The target was a RidA family protein from Enterococcaceae.

Target sequence: MGVNNLPYERYRAAGNLIFVSGQLPIDPETGEICSENISEQTNQIMHNISEVLDELNLTMDDVVKTTCFLTDIKDFELFNQAYSKHFGKRFPARSAYQVAALLKGALVEIEWVLSTK

Starting minibinder sequence: DDENVVEVVRLAARVPREEFQDFLRAVRRAARARAEELGAHSFFADPDSSPSGDPDKLDVVVKITFRN

In silico complex, binder last:
């Protein structure tokens, strides 16, 4: 299902994999980036993906890959600290690297691949 | 925005690593029910986990903020 007639879906299934659109640190109440702080932005993304996971009756244990886009690689350690607190049993495979810019001036965006098995 | 906050709750637990995600899901479910009781528009659950000294367990604090 497209998001408000925009040209992308929140997620698409392909066999037992589910590809989720990149998650920005948007506060769903305001529609804006939640703060200018990298740790708070990371936590907001984790909250936003948890809503998708709940809809799909999945958890972070079902995440098999993350791709983490940062606008400043110097934020990596603070990003990583906030990110890691949301996983308990095992971590997904991960790529992380710097990009020139993200939409709405976000400092971080995370792309997610889930598995139903 | 602090002006819209109606309640903040902190939960602390020592949780087996294998059960961490089920625990967080249960917390979110309870928070959803509490939001309804409060008439809150939304809630935000922010977990903070750390090693417990037992490699099979985590010390978890979840800060839950309820907003209008």
């Amino acid at each position: 299902m497209g998001v408000n007639n925009l040209p992308y879906e929140r997620y698409r299934a392909a066999g037992n994999l589910i590809f989720v659109s990149g998650q920005l640190p948007i506060d769903p109440e305001t529609g804006e980036i939640c703060s200018e702080n990298i740790s708070e932005q990371t936590n907001q993304i984790m909250h936003n993906i948890s809503e998708v996971l709940d809809e799909l009756n999945l958890t972070m244990d079902d995440v098999v890959k993350t791709t983490c886009f940062l606008t400043d690689i110097k934020d990596f350690e603070l990003f990583n600290q906030a990110y890691s607190k949301h996983f308990g049993k095992r971590f997904p495979a991960r790529s992380a690297y710097q990009v020139a810019a993200l939409l709405k001036g976000a400092l971080v965006e995370i792309e997610w691949v889930l598995s139903t098995k | 925005d602090d002006e819209n906050v109606v309640e903040v709750v902190r939960l602390a637990a020592r949780v087996p690593r294998e059960e961490f995600q089920d625990f967080l899901r249960a917390v979110r479910r309870a928070a959803r029910a509490r939001a309804e009781e409060l008439g809150a528009h939304s809630f935000f659950a922010d977990p903070d986990s750390s090693p417990s000294g037992d490699p099979d367990k985590l010390d978890v604090v979840v800060k839950i903020t309820f907003r209008n």

All structures and binding outcomes here were computed predictions, not measurements.

## Round 1

On the computed evidence, Q21G+H41K+A45P was a gain for binding, and it became the incumbent. The binder's helical Gln21 had rested against target Thr59, Met60 and Asp61 and hydrogen-bonded to the His86 backbone. Gly21 bonded to Asp61 through its own backbone instead, perhaps letting the helix approach more closely. On the binder's strand, positions 41 and 45 still only grazed the target. Binder Arg28 gained bonds to target His47 and Glu51, while Asp48 lost its salt bridge to target Lys85. No single swap could be credited.

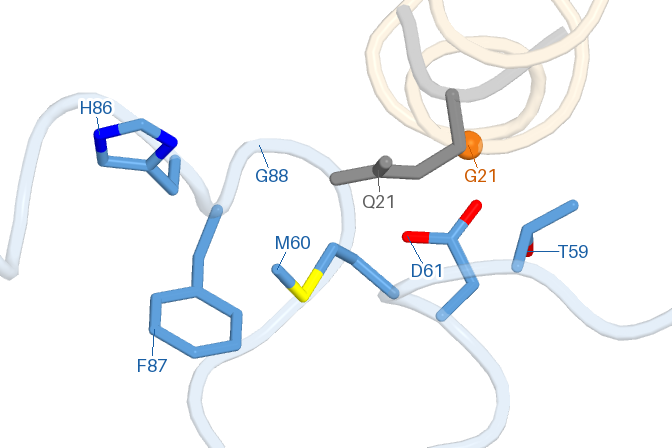
Q21G near target Thr59, Asp61 and His86, with the old side chain gray, the new one orange and target residues blue. Each close-up shows one of several predicted models, with close polar atoms joined by dashes; the text goes by what most predictions agree on, which may be fewer bonds.

## Round 2

By the model's reckoning, R14T+F23Y+R29K bound about as well as the incumbent, which stayed. None of these binder positions made lasting contact with the target before or after, which probably explained the tolerance.

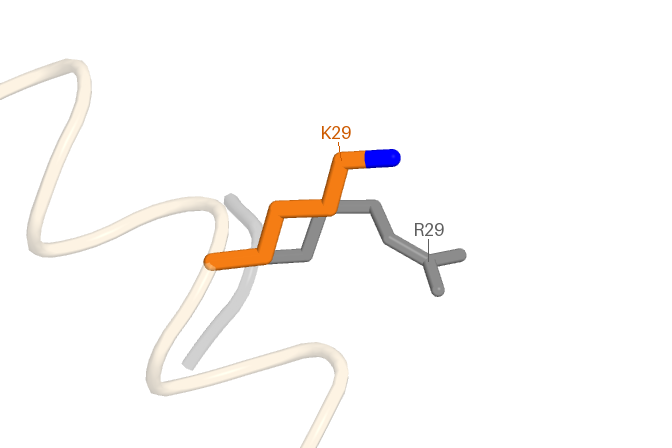
R29K, with no target residue near enough to draw.

## Round 3

Engineered into the incumbent, S52A preserved predicted binding and was not kept. Both serine and alanine sat in a binder loop clear of the target. Elsewhere, binder Arg17 and Leu58 lost contacts with target Gly88, at no evident cost.

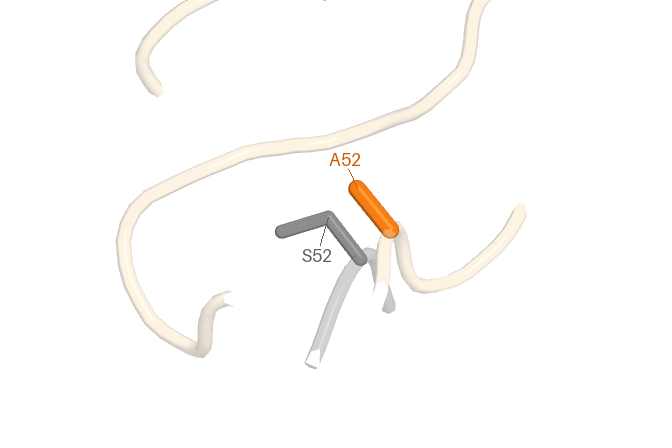
S52A, with no target residue in range.

## Round 4

It seemed that F44M left predicted affinity higher, and the swap was kept. Binder Phe44 had lain against Asn43, Gln44 and His47 on a target helix, and methionine retained the Gln44 and His47 contacts. Binder Phe43 now leaned on that histidine, and the Pro45 backbone bonded to target Asn43. A slimmer nonpolar side chain may have let the strand settle against the helix.

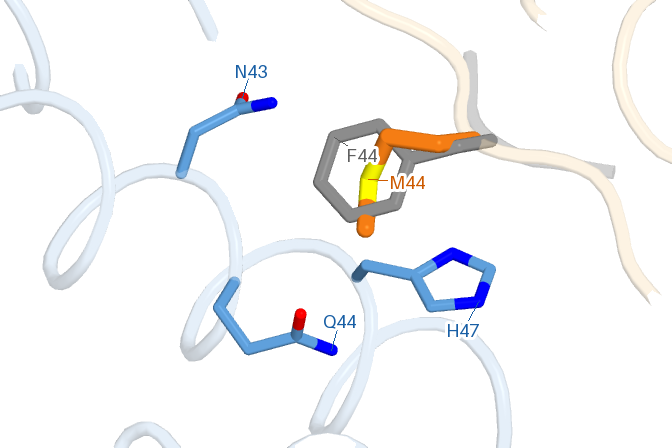
F44M beside target Asn43, Gln44 and His47.

## Round 5

Upon K41P, the complex was predicted to form less readily, so lysine stayed. Binder Lys41 had only brushed target Glu29, and proline lost even that. So faint a contact hardly explained the drop. Proline, which lacks a backbone NH, may have distorted the strand here.

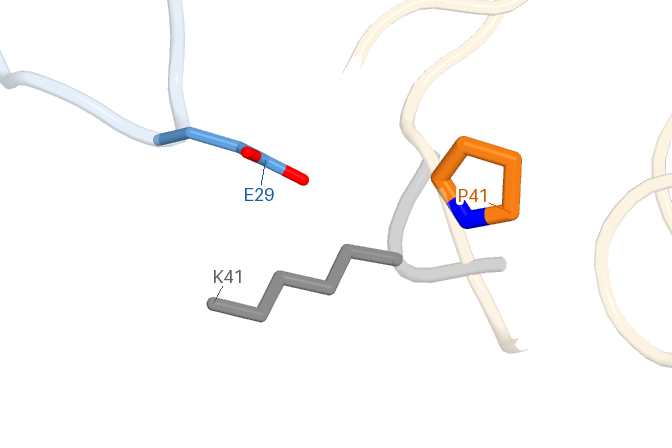
K41P near target Glu29.

## Round 6

The modelled interaction of R17L+F20H+R32D lost a great deal of strength against the incumbent, and the variant was dropped. Binder Arg17 had hydrogen-bonded to the backbone at target Gly88 and Lys89, whereas leucine only skimmed Asp61 and Lys89. Binder His20 kept phenylalanine's contacts with target Phe87 and Gly88 but lost His86. Binder Arg32 had formed salt bridges with target Glu51 and Asp54, and aspartate, likely repelled by those acids, made no lasting contact. Any of these changes could have contributed.

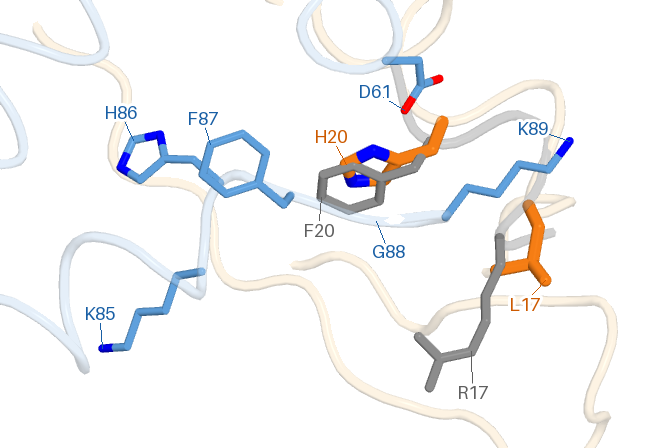
F20H and R17L near target His86, Phe87, Gly88 and Lys89.

## Round 7

As the predictions had it, P47V was a gain for binding, and it joined the incumbent. Like proline, binder Val47 rested on target His86. Its neighbor Asp48 regained the salt bridge to target Lys85, Ser49 bonded to that lysine's backbone, and binder Arg17 settled against target Gly88. Valine is compact and suits strands, so it may have positioned its neighbors better.

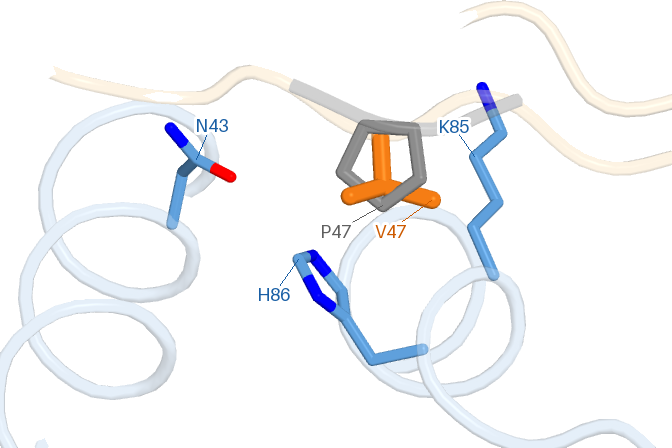
P47V beside target Asn43, Lys85 and His86.

## Round 8

The model made F43T+D46H a far weaker binder than the incumbent, and it was discarded. Binder Phe43 had lain against target His47 and bonded to it through the backbone, while threonine scarcely reached it. Binder His46 turned aspartate's faint contact with target Asn43 into a hydrogen bond, but binder Arg28 lost its salt bridges to target Glu51 and Asp54. Losing the aromatic ring was a plausible cause, though it was not tested alone.

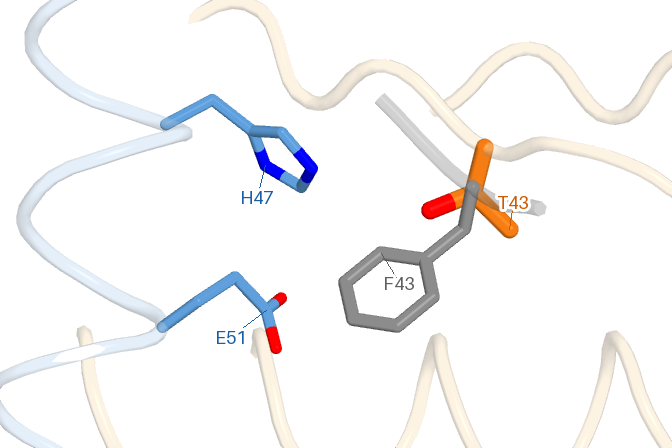
F43T near target His47 and Glu51.

## Round 9

Introduced into the incumbent, F20L+D22N+R28L greatly loosened predicted binding and was rejected. Binder Phe20 had covered target His86, Phe87 and Gly88, Asp22 had grazed Thr59 and Asp61, and Arg28 had engaged His47, Ser50, Glu51 and Asp54. None of the replacements held a contact, and the backbone bonds from binder Gly21, Phe43 and Pro45 vanished too. Removing an aromatic and a charged anchor together probably dislodged the binder.

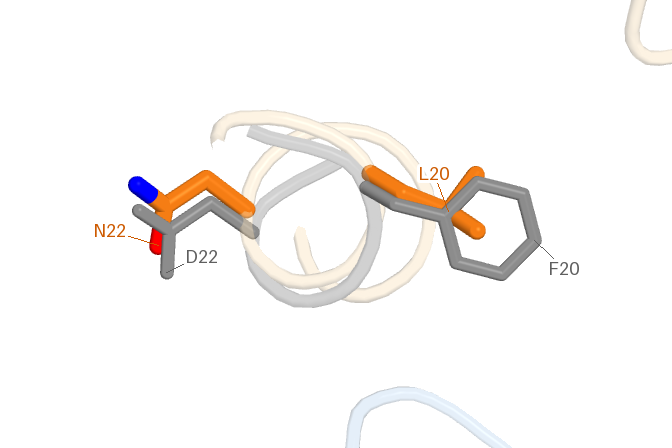
F20L and D22N, with the old binder laid onto the new pose and no target residue close enough to draw.

## Round 10

E18D appeared to leave computed affinity where it was, and glutamate stayed. Either acid at this position on the binder's helix only brushed target Asp61 and Lys89, so shortening it probably had little to disturb.

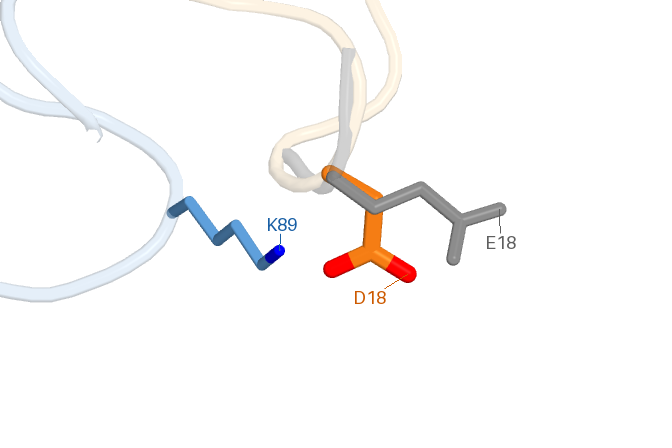
E18D near target Lys89.

## Round 11

With K41R, the modelled complex formed about as readily, and the incumbent stood. Binder Arg41 made a salt bridge with target Glu29, which lysine had only grazed. Such pairs can be worth little when exposed, because water competes for the charges.

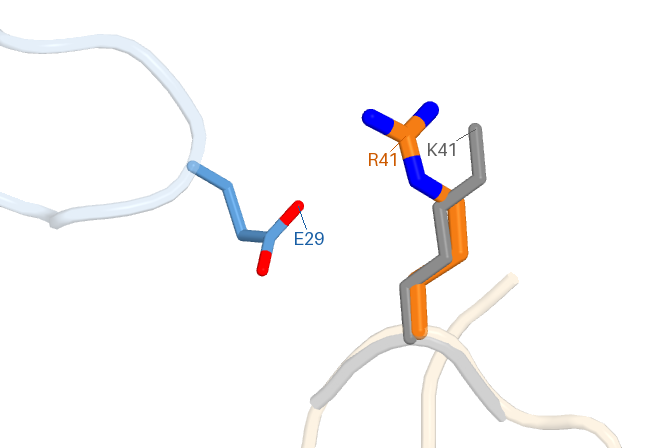
K41R beside target Glu29.

## Round 12

The predicted interaction of E18Q+M44I+D46M kept the strength of the incumbent, which remained in place. Binder Ile44 met target Gln44 and His47 as methionine had, consistent with a site that accepts aliphatic side chains. Binder Gln18 and Met46 made fuller contact with target Lys89 and Asn43, respectively, than the acids they replaced, without net benefit.

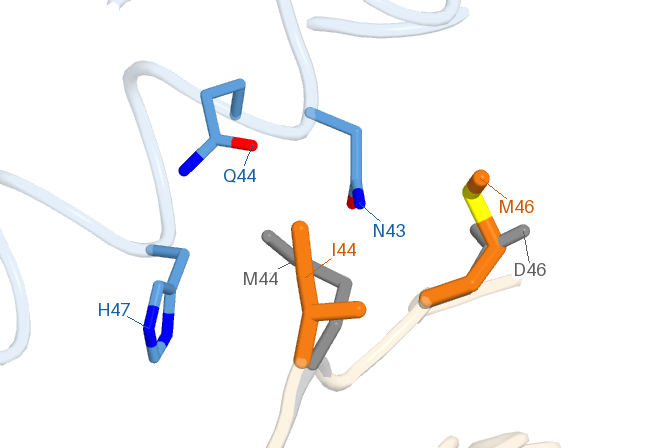
M44I and D46M against target Asn43, Gln44 and His47.

## Round 13

In the predictions, E18Q+R32K+D48M was a loss for binding and was not adopted. Binder Gln18 again rested on target Lys89, and Lys32 kept arginine's salt bridges to target Glu51 and Asp54. Binder Met48 gave up aspartate's salt bridge to target Lys85 and hardly touched it. That lost charge pair was the most visible suspect, although lysine may also have been an imperfect substitute for arginine.

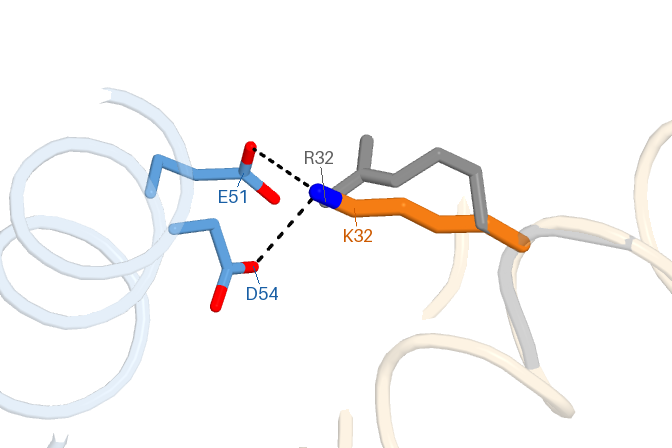
R32K facing target Glu51 and Asp54.

## Round 14

By the model's estimate, V47H bound far more weakly than the incumbent, so valine stayed. The new histidine kept valine's contact with target His86 and added hydrogen bonds and close contact with Lys85. However, binder Asp48 no longer lay against Lys85, and binder Arg28 lost its bonds to target His47 and Glu51. The larger, polar ring may have shifted the binder, costing more than its new bonds returned.

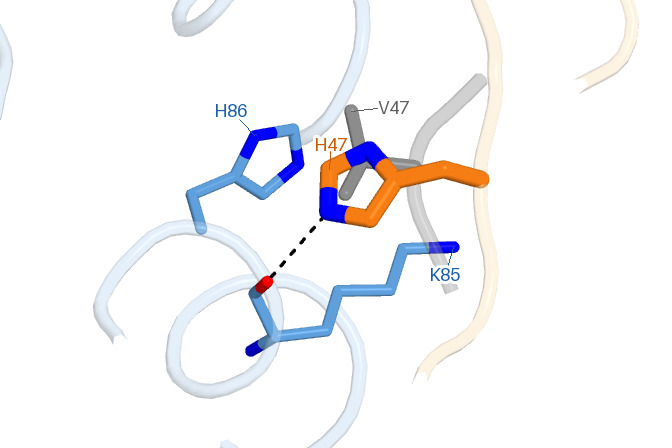
V47H beside target Lys85 and His86.

## Round 15

Built into the incumbent, R25W loosened predicted binding and was set aside. Binder Arg25 had hydrogen-bonded to the side chain and backbone of Asn57 in a target loop while lying against Thr59. Tryptophan kept only the Thr59 contact, suggesting that bulk could not replace arginine's far-reaching hydrogen-bond donors.

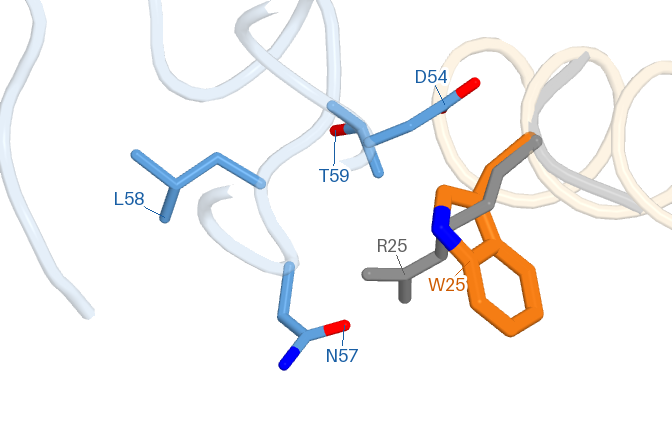
R25W near target Asn57, Leu58 and Thr59.

## Round 16

It seemed that E18D+R25T+S42T left modelled affinity lower, and the incumbent held. Binder Thr25 lost arginine's bonds to target Asn57 and merely skimmed Asp54, Leu58 and Thr59. Binder Thr42 touched target Glu29 as serine had, and E18D had been neutral alone, so position 25 was the likeliest cause.

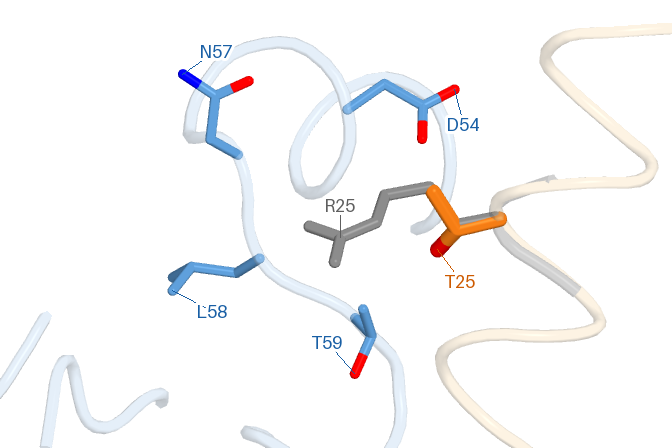
R25T near target Asp54, Asn57 and Thr59.

## Round 17

Upon F20G+R28K+D46E, the complex was predicted to form much less readily, and the variant was dropped. Binder Gly20 abandoned target His86, Phe87 and Gly88, and binder Arg17 lost its hold on Gly88 as well. Binder Lys28 kept the salt bridges to target Glu51 and Asp54 but not arginine's bond to His47. Binder position 46 still only grazed target Asn43. The missing ring probably mattered most, though the swaps were not separated.

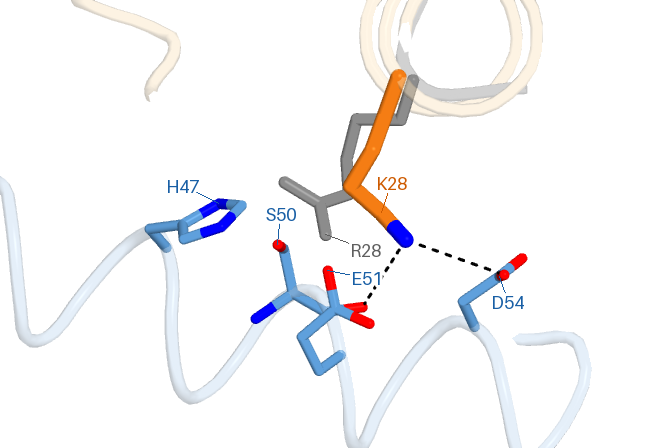
R28K facing target His47, Ser50, Glu51 and Asp54.

## Round 18

The computed interaction of F20Y+M44N lost strength against the incumbent, and the pair was not kept. Binder Tyr20 retained phenylalanine's contacts and added a hydrogen bond to the backbone of target Lys85. Binder Asn44 hardly reached target Gln44 and His47, and the bond from binder Pro45 to target Asn43 disappeared. A short polar side chain seemed a poor replacement for methionine.

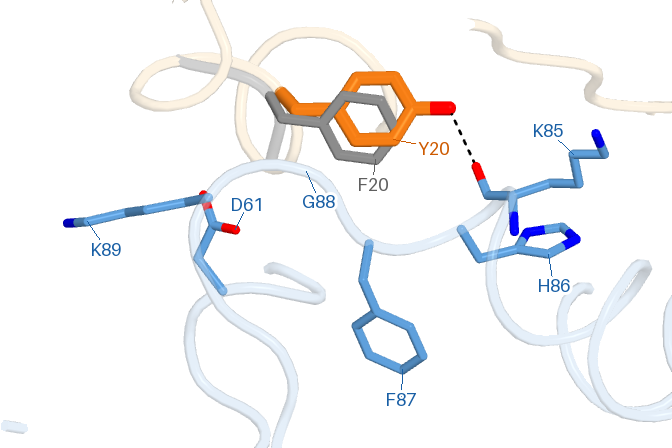
F20Y near target Lys85, His86, Phe87 and Gly88.

## Round 19

On the model's evidence, F20Y+M44L was a gain for binding, and it became the incumbent. Binder Tyr20 again bonded to the target Lys85 backbone, while Leu44 gave up methionine's contact with target Gln44 but stayed against His47. This variant differed from the previous one only at position 44, so leucine was predicted to beat asparagine there, probably by offering nonpolar surface. Tyrosine's own contribution was not isolated.

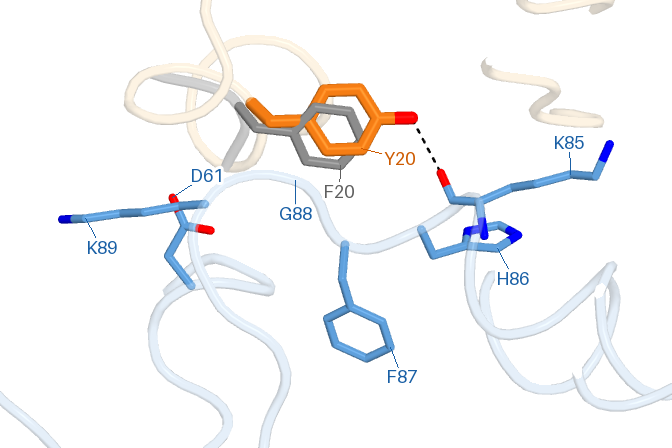
F20Y beside target Lys85, His86, Phe87 and Gly88.

## Final design

The round 19 design was the best overall, with a confidently modelled interface and far better predicted binding than the start. It carried F20Y+Q21G+H41K+F44L+A45P+P47V.

Final sequence: DDENVVEVVRLAARVPREEYGDFLRAVRRAARARAEELGAKSFLPDVDSSPSGDPDKLDVVVKITFRN

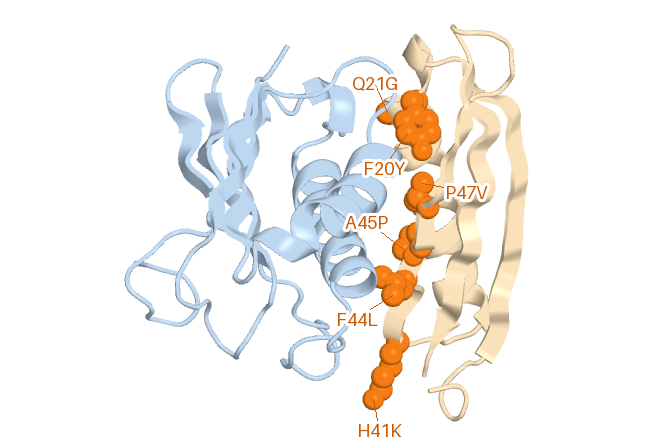
The final complex, with the target pale blue, the binder pale orange and side chains that differ from the start as orange spheres.

On the binder's helix, the predictions favored an aromatic ring, phenylalanine or tyrosine, at position 20 against target His86, Phe87 and Gly88. They favored arginines at 28 and 32 facing target Glu51 and Asp54, at 25 bonding to Asn57, and at 17 beside Gly88 and Lys89. Gly21 sat well next to target Asp61. Except for Arg25, these preferences rested on combined swaps.

On the strand, they favored Phe43 and an aliphatic residue at 44 against target His47, a compact valine at 47 against His86, and an acid at 48 paired with Lys85. Phe43 and Asp48 were likewise never tested alone.

The predictions argued against proline at binder position 41, asparagine at 44, histidine at 47, and tryptophan or threonine at 25. Variants that shrank the ring at 20 or removed the positive charge facing the target's acids fared especially badly. Extra peripheral contacts brought no predicted benefit, and new hydrogen bonds did not make up for disturbing the central ones.